# Side-chain changes in a nanobody against a bacterial lysozyme

The starting design was a 116-residue nanobody (VHH) for which modelling found no reliable placement on its target, a bacterial lysozyme. Every structure and binding effect described here was computed, not measured.

Target sequence: MTIMNTVEQIKKHEGFRRFPYYCTAGKLTIGYGRNLEQNGIAEEEAEQLLAQDVANAQAGVRRRVDISHCNEARQAVLTNMAFNLGVRGLLGFSNMLDAVQHGDFERAALEMLDSRWAKQVPERAEELAQQMLSGQWQS

Starting nanobody: EVQLVESGGGLVQAGGSLRLSCAASGSISNIVFIGWYRQAPGKQRVVVASITGSGRLGYSNSVKGRFTISRDNAKNTVYLQMNSLKPEDTAVYYCWLRTSSKRDYWGQGTQVTVSS

This is the structural model for those sequences.
Amino acid sequence: MTIMNTVEQIKKHEGFRRFPYYCTAGKLTIGYGRNLEQNGIAEEEAEQLLAQDVANAQAGVRRRVDISHCNEARQAVLTNMAFNLGVRGLLGFSNMLDAVQHGDFERAALEMLDSRWAKQVPERAEELAQQMLSGQWQS
Amino acid sequence: EVQLVESGGGLVQAGGSLRLSCAASGSISNIVFIGWYRQAPGKQRVVVASITGSGRLGYSNSVKGRFTISRDNAKNTVYLQMNSLKPEDTAVYYCWLRTSSKRDYWGQGTQVTVSS
Repeated sequence: MTIMNTVEQIKKHEGFRRFPYYCTAGKLTIGYGRNLEQNGIAEEEAEQLLAQDVANAQAGVRRRVDISHCNEARQAVLTNMAFNLGVRGLLGFSNMLDAVQHGDFERAALEMLDSRWAKQVPERAEELAQQMLSGQWQS
Repeated sequence: EVQLVESGGGLVQAGGSLRLSCAASGSISNIVFIGWYRQAPGKQRVVVASITGSGRLGYSNSVKGRFTISRDNAKNTVYLQMNSLKPEDTAVYYCWLRTSSKRDYWGQGTQVTVSS
């Protein structure tokens, strides 16, 4: 059984770069020689990346936060915030997370809105605070 | 000091409609949440509908499509229009308001009873 030789040759010649770099022609490039300035990413590729990033955020939340009082909609609030801020950024919401871990979702929603994050992304913060408050999907 | 007074509750047959009002008296500024909770006999109080300070609406799944929350800033009043009422909507309905100063205000509640 023959492996696809063209793909393997290109991997060998281009090498793998996890982070963006400028190639010898001065073009912003990533991975196995993908020119981001000309090719960007396709929507299907972005969806795959998003699925991975959401799964990572979700796993990070589940390892660090007691979500036993949360239904799926409330867990999704925490995952969305971890995606936006990073897991460590979410962990800085000490009062909000304390409220979540005690099932005090009114207090949790209020602590979300009483934050610098909420001032920076007011529409996102208000939608997620409604979802935390009600335990119901808002979109 | 803020006082919340609910009105509009009562007895209605299934499929009917009621409109609840919550009039706020006193000086209100910087509302973070305003909305309606309900408590059925023997159950915990749960949120039914809410409005954020910027006006974003939220509903529980059990009432979505049947209930509409709205606010009249000129009258300092929030409304809950309840259509297609079902017996499981029977509860005491409470108005709730939270300000940016972290003060909670609750009304005394209004009874809604839906008969089959």

Residues are numbered sequentially along each chain, not by an antibody scheme. Changes always refer to the nanobody, and each candidate was built on and compared with the running best.

## K102Y

K102Y, in CDR3, was predicted to diminish binding. Neither the lysine nor the tyrosine version settled into a dependable pose, so contacts could not explain the difference. The starting design remained the running best.

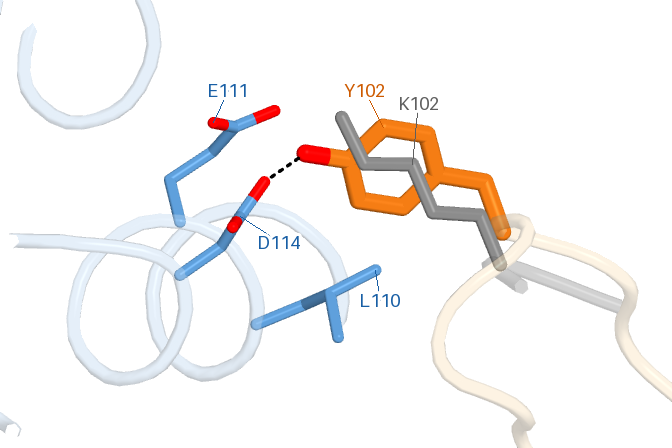
K102Y near target L110, E111 and D114, with the old side chain gray, the new one orange and target residues blue. Only one of the repeated predictions is pictured each time, with dashes for its possible hydrogen bonds; some don't hold up in repeat predictions, and the text doesn't count them.

## I51Q + T52H + G58L + R98W

This candidate, with three changes in CDR2 and one in CDR3, was predicted to be deleterious. Its placement was as uncertain as its parent's, leaving no basis for blaming any one change, and it was dropped.

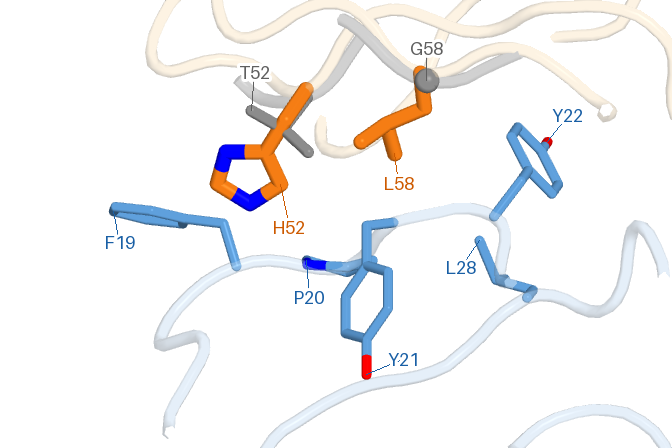
T52H and G58L near target F19, P20, Y21, Y22 and L28, with the old binder laid onto the new pose.

## S54G + L57I

Together, these CDR2 changes were predicted to boost binding. The nanobody now took a defined position against a largely helical surface. Its G54 backbone hydrogen-bonded to target E126, while I57 only grazed target Q130 and Q138. Glycine's flexibility or isoleucine's branching may have helped the loop settle, but their effects were not separated. The candidate became the running best.

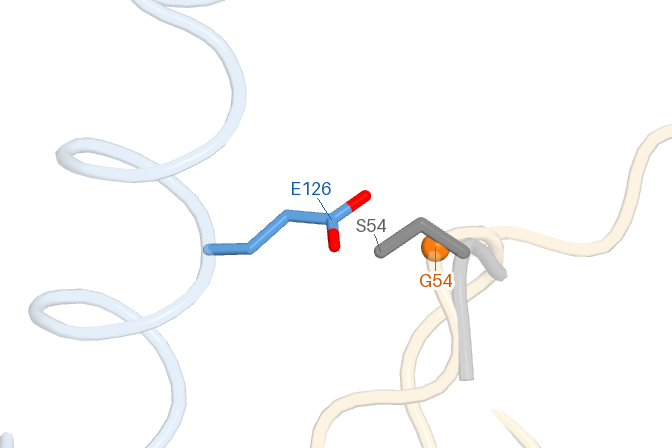
S54G beside target E126.

## V32T + G54R + R56N + G58D

Predicted binding diminished sharply with this set, and the pose became unreliable. In the running best, V32 of CDR1 had rested against target L113. R56 had lain along target E126 and E127, forming a salt bridge to E127 and a backbone hydrogen bond to Q130. The changes made a hydrophobic contact more polar, removed that charge pair and replaced two glycines. Any of these could have contributed, and none was kept.

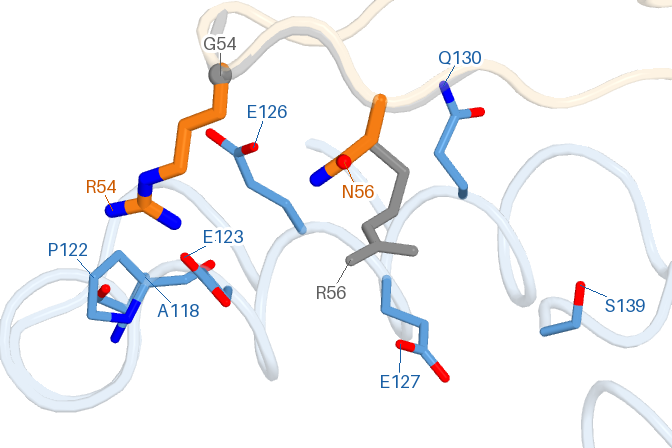
R56N and G54R near target E123, E126, E127 and Q130, with the variant laid onto the earlier design's pose.

## R98L

R98L, in CDR3, was predicted to be strongly beneficial. Both side chains leaned on target L110, but leucine probably suited this hydrophobic neighbor better, and it removed a positive charge from the vicinity of target R107. Elsewhere, framework N61 gained a hydrogen bond to target Q136, and the nanobody's K102 came against L110 as its F33 lost that contact. This became the running best.

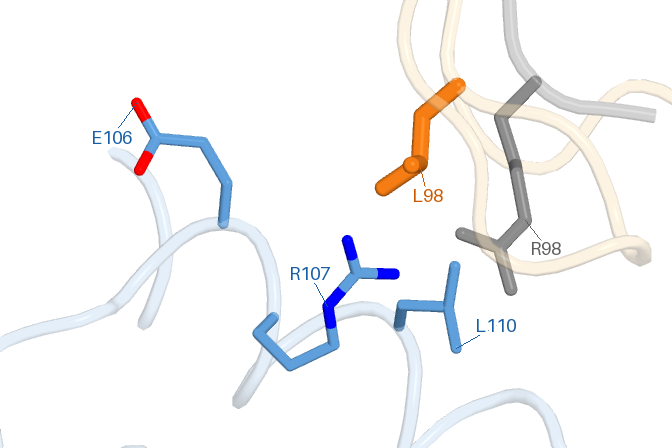
R98L among target E106, R107 and L110.

## G54S + K102R

This pair was predicted to be neutral. Serine hydrogen-bonded to target E126, as the glycine backbone had. Arginine preserved the lysine's salt bridges to target E111 and D114 and its contact with L110. It also pressed against target R107, but lost a backbone hydrogen bond there and brought like charges together. With the main interactions conserved, little changed, and the running best stood.

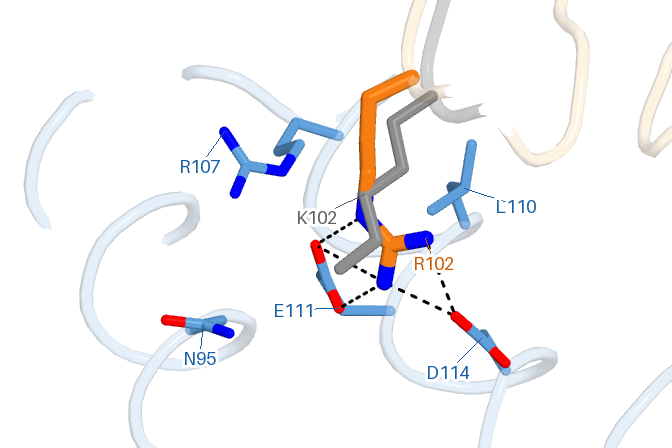
K102R among target R107, L110, E111 and D114.

## T52S + G54D

A large drop in binding was predicted for T52S + G54D, which left no trustworthy pose. The nanobody's T52 had hydrogen-bonded to target E126 and fitted against E126 and Q130. Serine retained the hydroxyl but lacked the methyl group, while aspartate put a negative charge beside E126. Lost packing and repulsion were both plausible causes, and the pair was discarded.

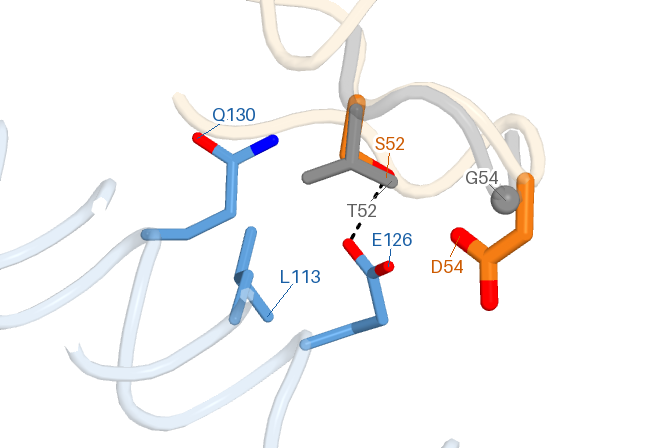
T52S and G54D near target L113, E126 and Q130.

## I51K + R56T + S100R + K102R

These four changes were predicted to boost binding. In CDR3, S100 had made no lasting contact, whereas R100 reached target D114 and formed a salt bridge. R102 held the bridges to target E111 and D114, again close to R107.

In CDR2, T56 gave up the arginine's salt bridge to target E127, but hydrogen-bonded to E126 through both side chain and backbone and kept the backbone bond to Q130. K51, like the isoleucine, only brushed Q130. The nanobody's L98 also gained contact with target E106, while its F33 lost contact with Q130.

The added charge pair and hydrogen bonds offered likely explanations, although no change could be credited alone. All four passed into the new running best.

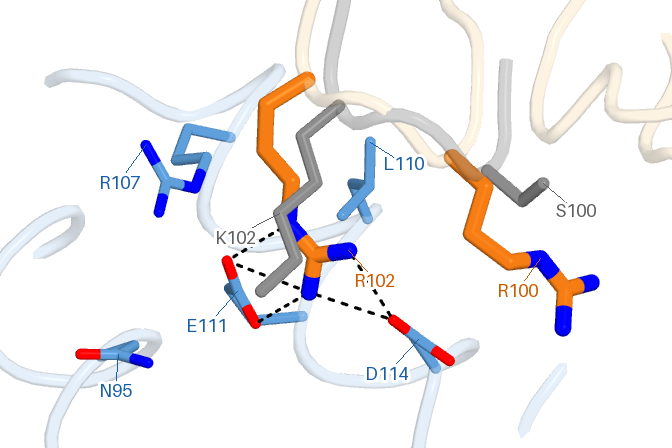
K102R and S100R near target R107, L110, E111 and D114.

## T99S

Trimming this CDR3 threonine to serine was predicted to be neutral. Either residue made only glancing contact with target L110, so the methyl group apparently contributed little. The running best kept T99.

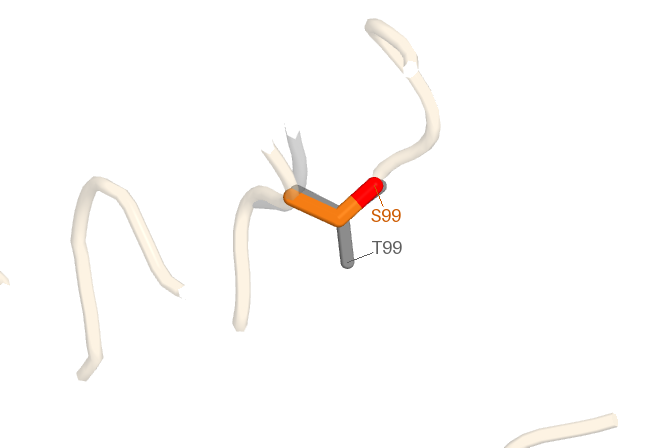
T99S, with no target residue close enough to be drawn.

## T56R + L98Y + T99S + R100G

The combination was predicted to be deleterious. R56 recovered the salt bridge to target E127 at the expense of threonine's hydrogen bonds to E126. Y98 contacted target R107 as well as E106 and L110, while the nanobody's R102 moved off R107. G100 lost the salt bridge to target D114.

Since T99S alone had been neutral, the other changes were likelier causes, including the reversal at position 56 and the loss of R100. The candidate was not kept.

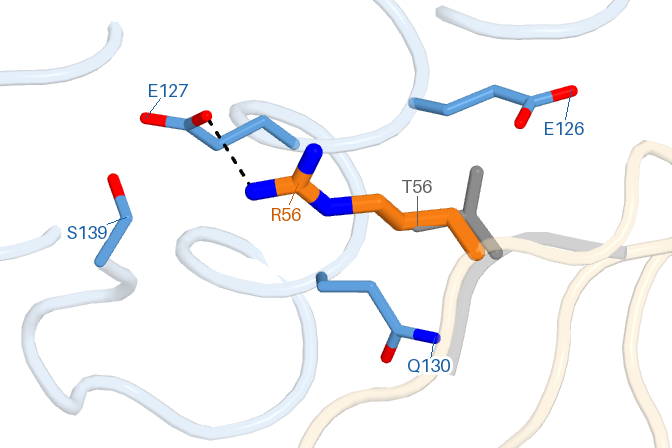
T56R near target E126, E127, Q130 and S139.

## F33K

F33K, in CDR1, was predicted to diminish binding severely. The phenylalanine had nestled among target A109, L113, A129 and L133, and with lysine the nanobody no longer docked convincingly. This hydrophobic patch probably could not compensate for burying a charge and losing the ring. F33 stayed.

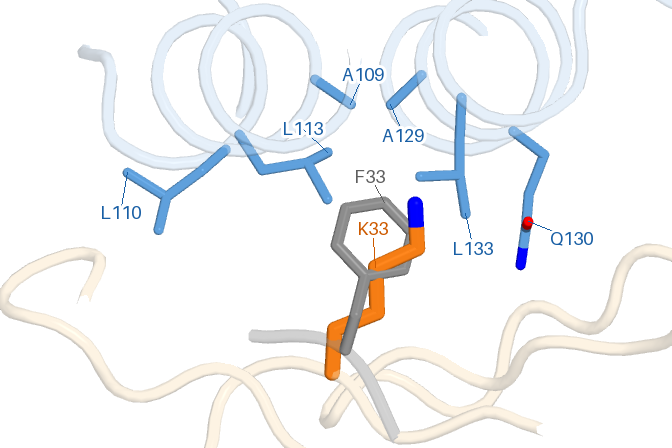
F33K near target A109, L113, A129 and L133, with the variant laid onto the earlier design's pose.

## I57G

Removing this CDR2 side chain left predicted binding about the same. Isoleucine had only skimmed target Q130, and glycine skimmed Q130 and Q138, while the nanobody's F33 regained contact with Q130. Position 57 appeared peripheral in this design, and the running best was unchanged.

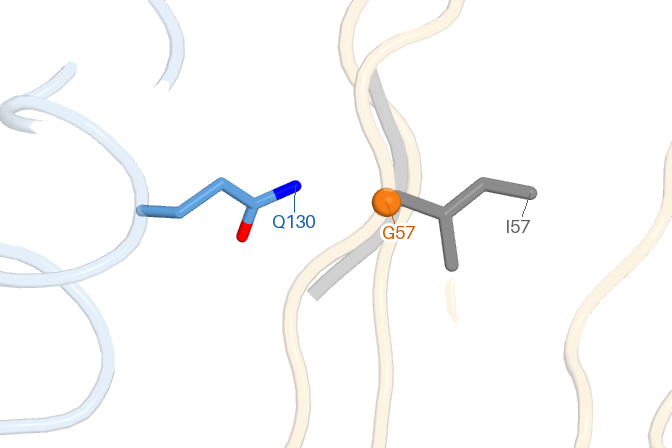
I57G beside target Q130.

## G54Y + T99L

These two larger side chains were predicted to be neutral. Y54 lay against target E126, which glycine by now scarcely reached, and L99 stayed as marginal to target L110 as threonine had been. Meanwhile, the nanobody's T52 lost contact with target L113, and its L98 with E106. Gains and losses may have cancelled, and neither change was adopted.

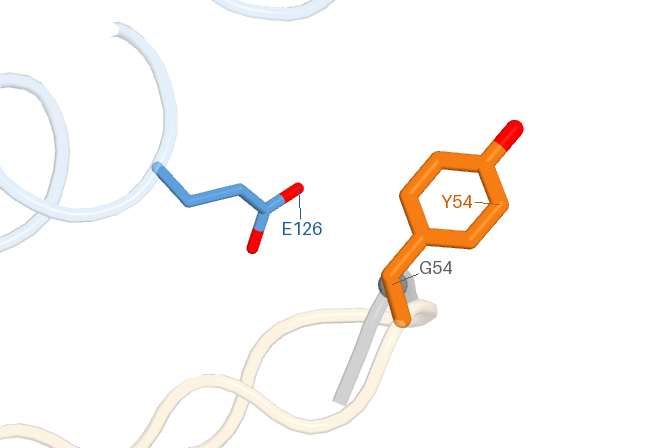
G54Y beside target E126.

## S50R

For S50R, in CDR2, the prediction was strongly deleterious. The serine had hydrogen-bonded to target Q130 through both its hydroxyl and its backbone, and the arginine version had no credible pose. A long, charged side chain probably could not fit where the chains approached so closely. S50 was retained.

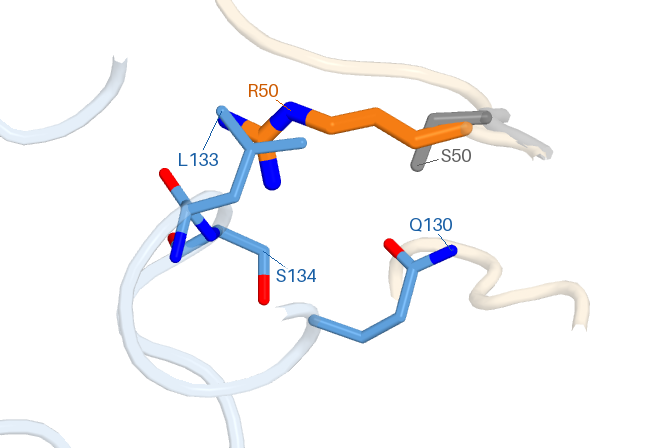
S50R near target Q130, L133 and S134, with the variant laid onto the earlier design's pose.

## S50K + L98F

This candidate was predicted to diminish binding greatly, and its placement was uncertain. Lysine removed the hydroxyl that had bonded to target Q130, while phenylalanine added bulk where leucine had met target E106 and L110. The resemblance to S50R suggested trouble at position 50, though L98F could have contributed. Both changes were set aside.

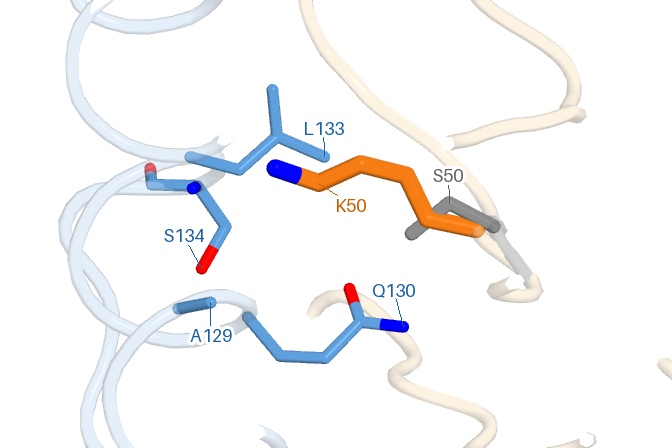
S50K near target A129, Q130, L133 and S134, with the variant laid onto the earlier design's pose.

## F33Q + G58L

F33Q + G58L was predicted to be highly deleterious, with no well-defined pose. Glutamine put a polar group where the ring had covered target A109, L113, A129 and L133. Leucine may also have crowded target Q130 and Q138, which G58 had lightly touched. Alongside F33K, the result suggested that even an uncharged polar residue suited position 33 poorly, although this pair could not establish it. The running best held.

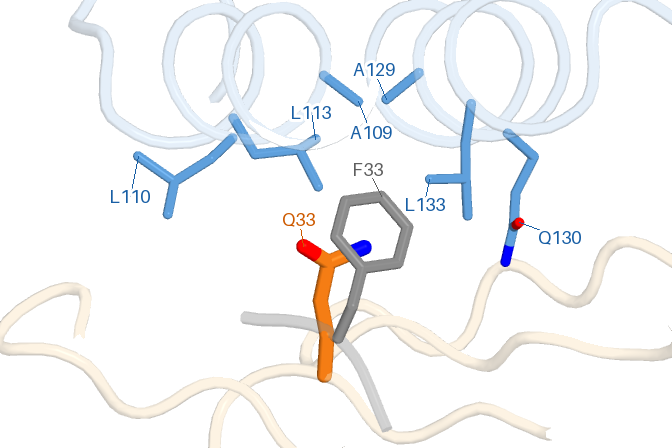
F33Q near target A109, L113, A129 and L133, with the variant laid onto the earlier design's pose.

## The final design

The overall best carried I51K + S54G + R56T + L57I + R98L + S100R + K102R. It was predicted to bind far better than the starting design, with a confidently modelled interface.

Final nanobody: EVQLVESGGGLVQAGGSLRLSCAASGSISNIVFIGWYRQAPGKQRVVVASKTGGGTIGYSNSVKGRFTISRDNAKNTVYLQMNSLKPEDTAVYYCWLLTRSRRDYWGQGTQVTVSS

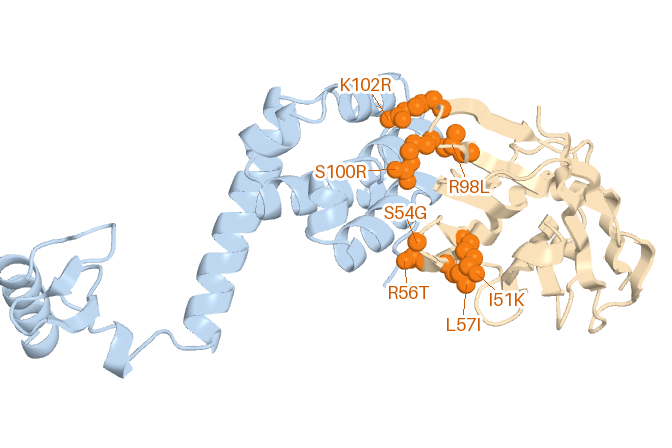
The final complex, with the target pale blue, the binder pale orange and side chains that differ from the start shown as orange spheres.

## What this target wants from a binder

The predictions favored a hydrophobic center with polar contacts around it. The nanobody's F33 covered target A109, L113, A129 and L133, and L98 met L110 and E106. These positions had the clearest single-change support, for an aromatic ring over lysine at 33 and leucine over arginine at 98. V32, V47 and W96 extended the packing over target L110, L113 and L133.

Along target E126 and Q130, the favored design used small hydroxyl side chains: S50, T52 and T56. The acidic E111 and D114 were matched by positive residues in CDR3, with arginine at 100 and either lysine or arginine at 102. Framework Y37 and N61 added hydrogen bonds to target E106 and Q136.

The predictions argued against charged or polar replacements at nanobody position 33 and long basic residues at 50. Aromatics at 98, charges at 54 and replacements for G58 appeared only in unfavorable combinations, so they warrant caution without having been individually ruled out. Positions 57 and 99 were tolerant, and 54 accepted glycine, serine or tyrosine once the pose was established.